The target is a RidA family protein from Pseudomonadota.

Target sequence: MSITRYESSAVYSKVTEANGMVFTAGVIPTDLARDVTGQTSEVLAEIDRLLALAGTDKSKVVQATVWLNDIRHRDGMNTAWSAWLGGKDAPARACVEAKLIDPRMLVEISVVAVK

Starting antibody Fv: VH: EVQLVESGGGLVQPGGSLRLSCAASGFTISDFYMNWVRQAPGKGLEWVGEILNELLDFTTHYAESVKGRFTISRDDSKNSLYLQMNSLKTEDTAVYYCARLGYLWEFERDEEYYKAPWGQGTTVTVSS VL: DIVMTQTPLSLSVTPGQPASISCKSSQSLQKGKGPILLNWVLQKPGQSPQRLIYEASNRASGVPDRFSGSGSGTDFTLKISRVEAEDVGVYYCMQLLSRYTFGQGTKLEIK

All structures and binding outcomes here were computed, not measured.

The first mutant changed light proline 35 to valine (numbering runs sequentially along each chain) and came out level in the prediction with the starting design, which remained the reference. Both small, nonpolar side chains rested against target Pro103, so this CDR-L1 contact apparently did not require the proline ring.

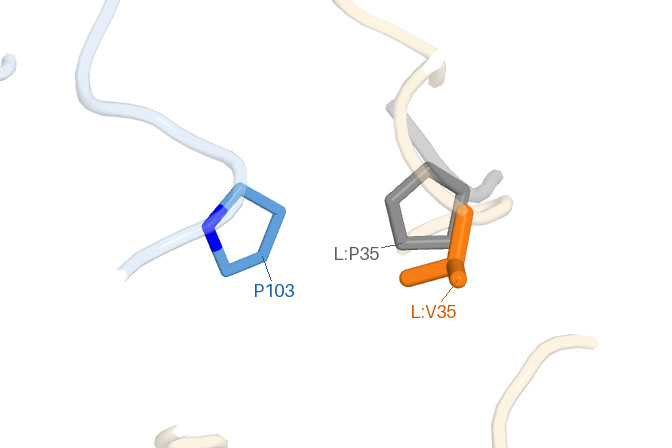
Light proline 35 to valine beside target Pro103, with the old side chain gray, the new one orange and the target blue. Dashes in these pictures mark polar contacts in a single prediction; the description keeps to bonds found in a majority of the models.

Changing heavy glutamate 108 to tryptophan also left the prediction about even. The CDR-H3 glutamate had only grazed target Lys99, and the much larger tryptophan found no lasting contact.

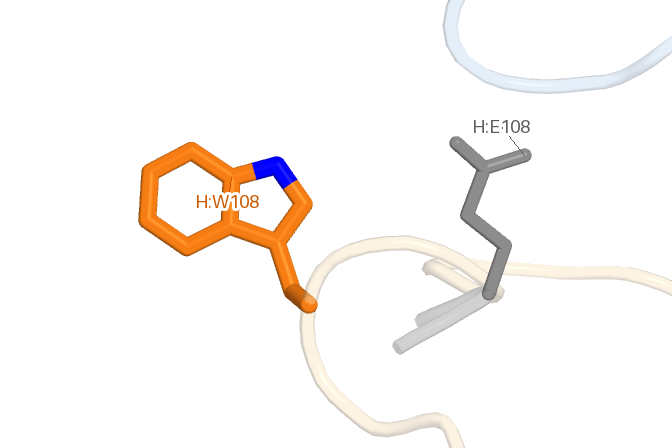
Heavy glutamate 108 to tryptophan, with the old binder overlaid on the new pose and no target residue near enough to draw.

With light leucine 97 changed to alanine, the design came out ahead in the prediction and became the reference. In CDR-L3, leucine had brushed target Arg104, while alanine brushed both Arg104 and Leu32. Less bulk may have eased the fit, though such faint contacts explained little.

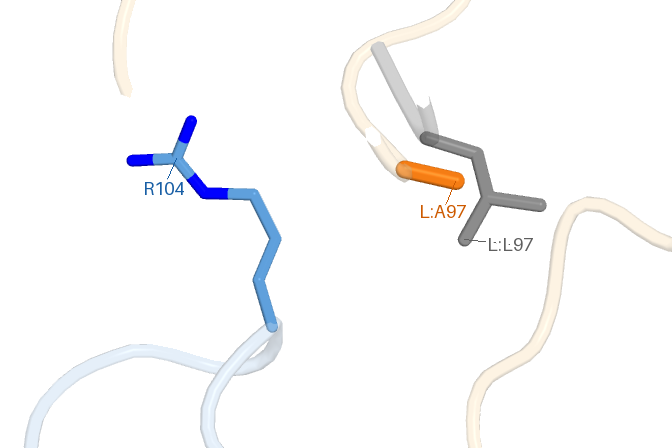
Light leucine 97 to alanine, near target Arg104.

Heavy tryptophan 105 to glutamate tied with the new reference and was not kept. Tryptophan had lain against target Lys99, Ile101 and Pro103, with a hydrogen bond between its backbone and that of Ile101. Glutamate retained only Lys99 but formed a salt bridge with it, which plausibly offset the lost packing and hydrogen bond.

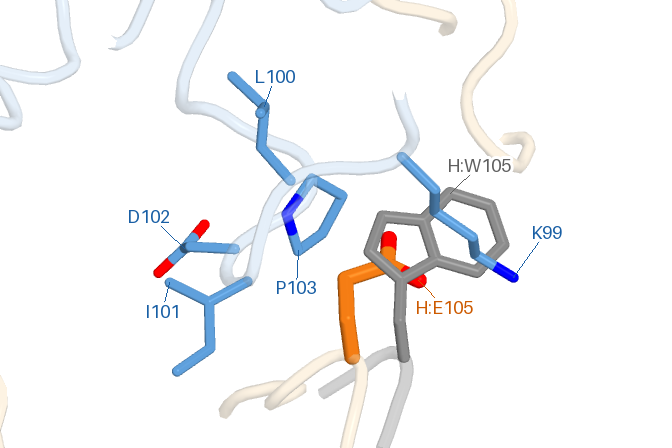
Heavy tryptophan 105 to glutamate, along target Lys99 through Pro103.

The change of heavy aspartate 110 to serine made no appreciable difference to the prediction, and the reference stood. Neither residue held a contact with the target. Elsewhere, light Lys31 lost its hydrogen bond to the backbone of target Leu32, at no evident cost.

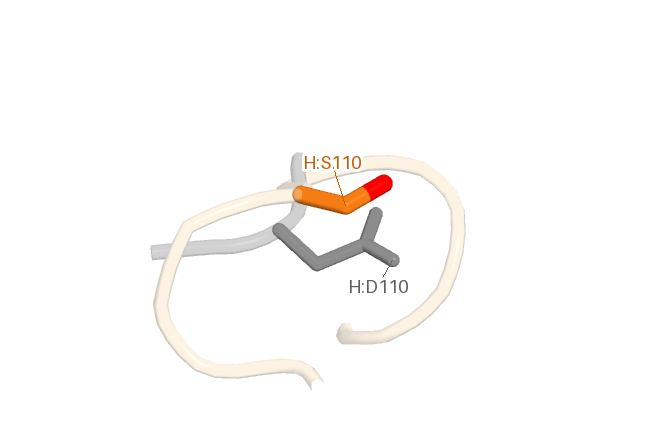
Heavy aspartate 110 to serine, with no target residue in drawing range.

One mutant combined light glycine 32 to aspartate with light leucine 37 to tyrosine, and it came out far behind in the prediction. In the reference, the glycine skimmed target Asn69, Asp70 and His73, and the leucine sat against target Pro103. The mutant could not be placed reliably, leaving no new contacts to read. Repulsion from Asp70 or crowding by tyrosine was conceivable, but neither CDR-L1 change could be blamed alone.

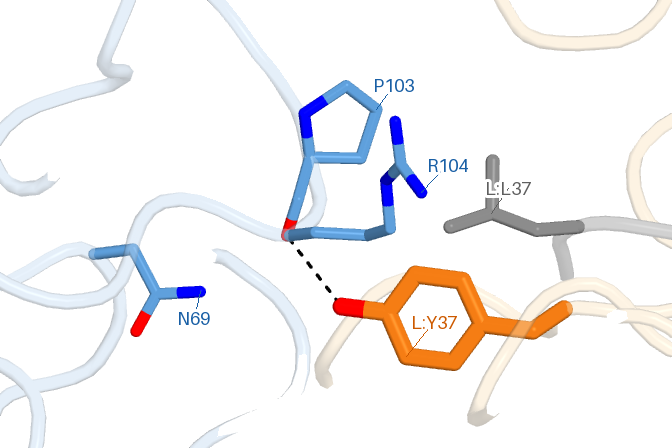
Light leucine 37 to tyrosine, with target Asn69, Pro103 and Arg104.

Light leucine 37 to isoleucine, made by itself, fell behind the reference. Both isomers met target Pro103, so the contacts did not account for the difference. Branching closer to the backbone may have suited this spot less well.

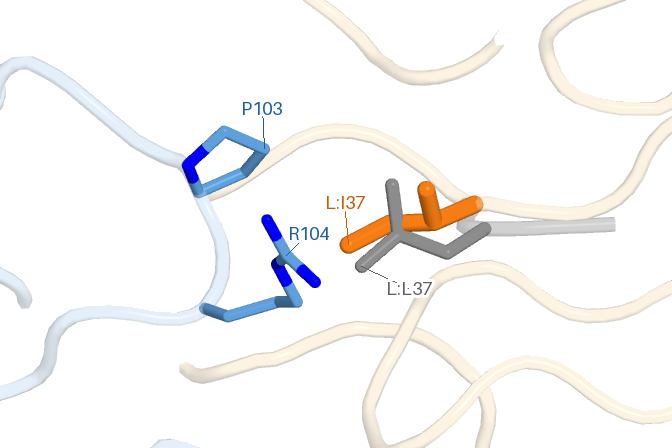
Light leucine 37 to isoleucine, beside target Pro103 and Arg104.

Next came light leucine 96 to glutamate, which moved ahead in the prediction and was carried forward. Old and new side chains alike made only glancing contact with target Arg104, although a negative charge near that arginine may have helped. The surroundings also shifted: light Leu37 moved from target Pro103 to Arg104, and heavy Leu56 gained packing against target Leu32. Against that, heavy Glu50 lost its salt bridge to Arg104, heavy His61 lost a hydrogen bond to the backbone of target Thr30, and heavy Asp57 approached the like-charged target Glu46. No single contact explained the net gain.

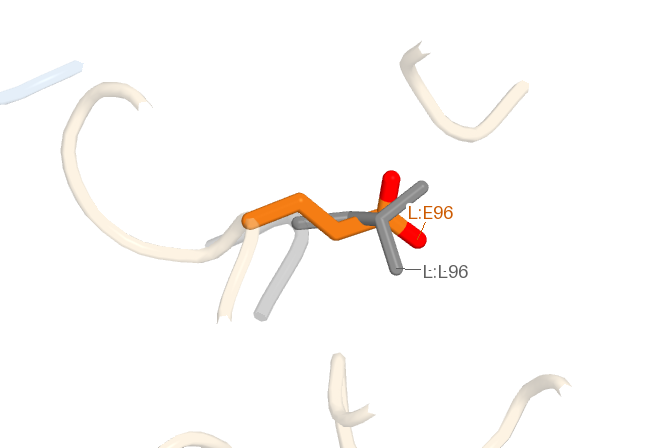
Light leucine 96 to glutamate, with no target residue close enough to show.

When heavy tyrosine 33 was changed to methionine, the mutant came out behind. This CDR-H1 tyrosine had pressed against target Asp102 and hydrogen-bonded to it. Methionine, lacking a hydroxyl, merely grazed Asp102 and Arg104, which probably contributed to the drop. Heavy Leu56 also lost its packing against target Leu32 and Met105.

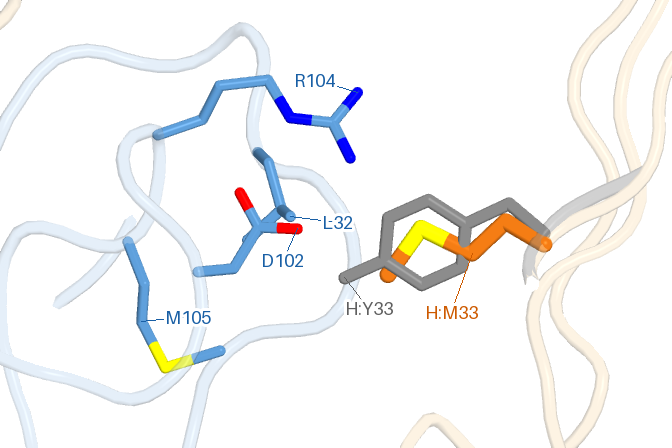
Heavy tyrosine 33 to methionine, among target Leu32, Asp102, Arg104 and Met105.

Light glycine 32 to lysine trailed the reference in the prediction. Lysine leaned on target Asp70, which glycine had hardly reached, but neighboring light Lys31 lost its backbone hydrogen bond to target Asn69 and its packing against target Arg104. Even a complementary charge seemed not to repay the disturbance to the loop.

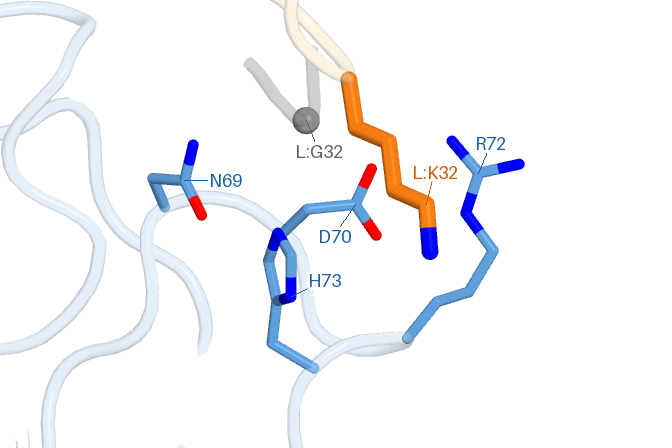
Light glycine 32 to lysine, facing target Asn69, Asp70, Arg72 and His73.

Changing light arginine 99 to methionine put the design behind. The CDR-L3 arginine had formed a salt bridge with target Asp31, whereas uncharged methionine made no stable contact. Heavy Glu50 regained its bridge to target Arg104, but that apparently could not make up for this and other lost contacts.

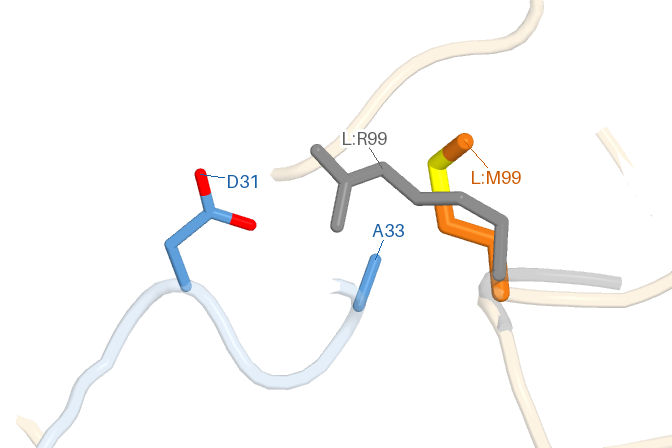
Light arginine 99 to methionine, near target Asp31 and Ala33.

For heavy leucine 52 to isoleucine, the prediction again placed the mutant behind. Either residue only skimmed target Thr30, so the cause may have been indirect. Heavy Leu56, also in CDR-H2, came away from target Leu32, although light Tyr100 gained a hydrogen bond to target Arg104.

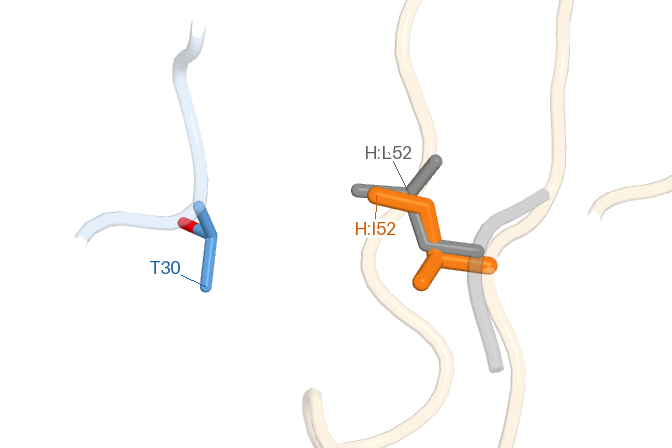
Heavy leucine 52 to isoleucine, next to target Thr30.

Heavy leucine 52 to lysine, together with heavy glutamate 106 to glycine, came out ahead in the prediction, and both changes entered the reference. Where leucine had just reached target Thr30, lysine settled against target Leu32, perhaps through the long nonpolar stem of its side chain. Glycine gave up the glutamate's faint contact with target Ile101. Elsewhere, heavy His61 met target Asp31, light Leu37 returned to target Pro103, and light Tyr100 hydrogen-bonded to target Arg104, while heavy Glu108 lost a salt bridge to target Lys99. Neither change was tested alone, so the credit belonged to the pair.

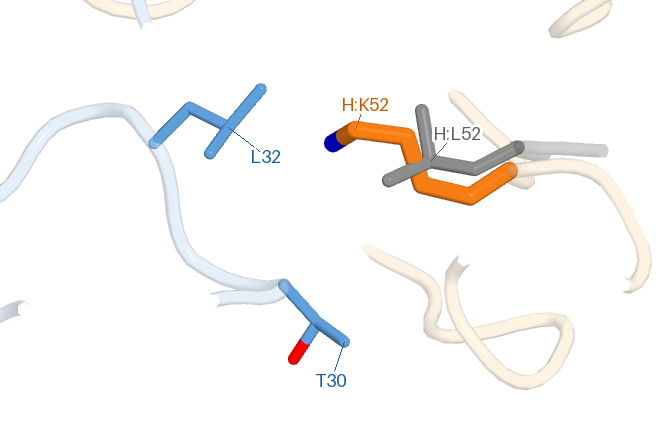
Heavy leucine 52 to lysine, with target Thr30 and Leu32.

The mutant carrying light glycine 32 to serine came out behind that reference. Serine replaced glycine's faint contacts with packing against target Asp70 and a hydrogen bond to target His73. Yet light Lys31 again lost its backbone hydrogen bond to target Asn69, suggesting that even a small side chain altered a loop shape that glycine allowed.

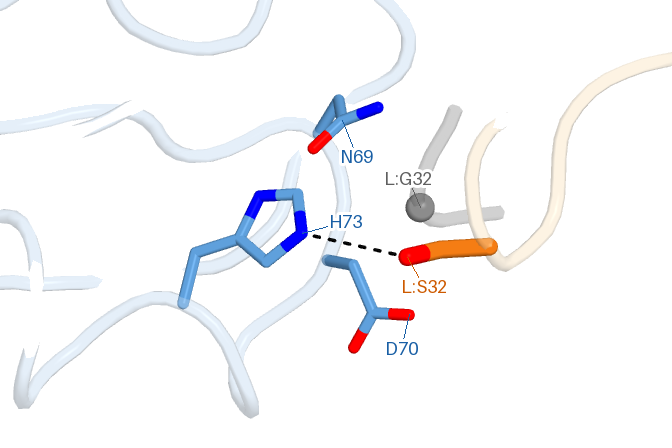
Light glycine 32 to serine, beside target Asn69, Asp70 and His73.

Pairing heavy tyrosine 103 to lysine with light glycine 32 to glutamine left the design far behind in the prediction. Lysine kept the tyrosine's contact with target Pro103, and glutamine brushed target Asn69, Asp70, Arg72 and His73. Light Lys31, however, lost its hydrogen bonds to target Leu32 and Asn69 and its packing against Arg104. This echoed other replacements of the glycine, though the heavy change may have shared responsibility.

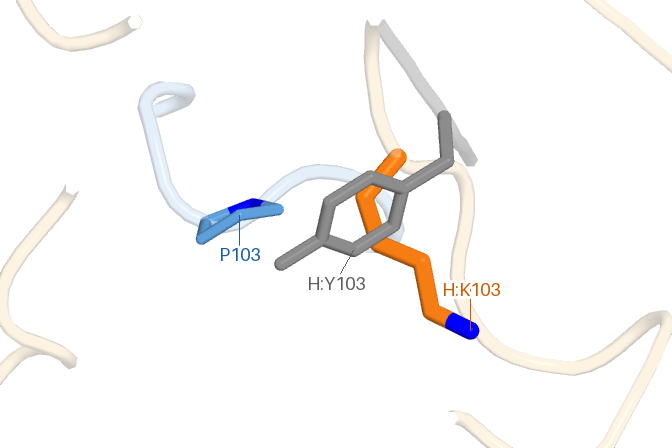
Heavy tyrosine 103 to lysine, against target Pro103.

The best design of the series carried light leucine 96 to glutamate, light leucine 97 to alanine, heavy leucine 52 to lysine and heavy glutamate 106 to glycine. It came out far ahead of the start in the prediction, with a confidently modelled interface.

Final sequence: VH: EVQLVESGGGLVQPGGSLRLSCAASGFTISDFYMNWVRQAPGKGLEWVGEIKNELLDFTTHYAESVKGRFTISRDDSKNSLYLQMNSLKTEDTAVYYCARLGYLWGFERDEEYYKAPWGQGTTVTVSS VL: DIVMTQTPLSLSVTPGQPASISCKSSQSLQKGKGPILLNWVLQKPGQSPQRLIYEASNRASGVPDRFSGSGSGTDFTLKISRVEAEDVGVYYCMQEASRYTFGQGTKLEIK

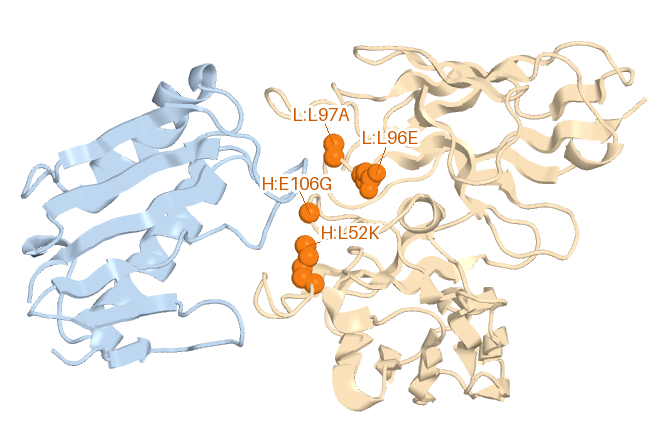
The whole final complex, with the target pale blue, the binder pale orange and side chains that differ from the start as orange spheres.

Overall, the predictions favored a binder that covered two target loops, Ile28 to Leu32 and Lys99 to Leu106, with nonpolar surface while pairing their polar groups. Heavy Leu55 and Leu56 lay over target Ile28, and heavy Tyr103, heavy Trp105, light Pro35 and light Leu37 surrounded target Pro103. Single changes supported a hydrogen-bonding tyrosine at heavy 33 for target Asp102, a positive charge at light 99 for target Asp31, and, near target Arg104, an acidic residue at light 96 and a small one at light 97. Lysine at heavy 52 and glycine at heavy 106 were favored as a pair. Light 35 tolerated valine, and heavy 105 tolerated glutamate.

The predictions also favored keeping glycine at light 32, between light Lys31 and the salt bridge from light Lys33 to target Glu97. The changes to avoid were adding a side chain there, placing isoleucine at light 37 or heavy 52, and removing the polar partners of target Asp31 and Asp102.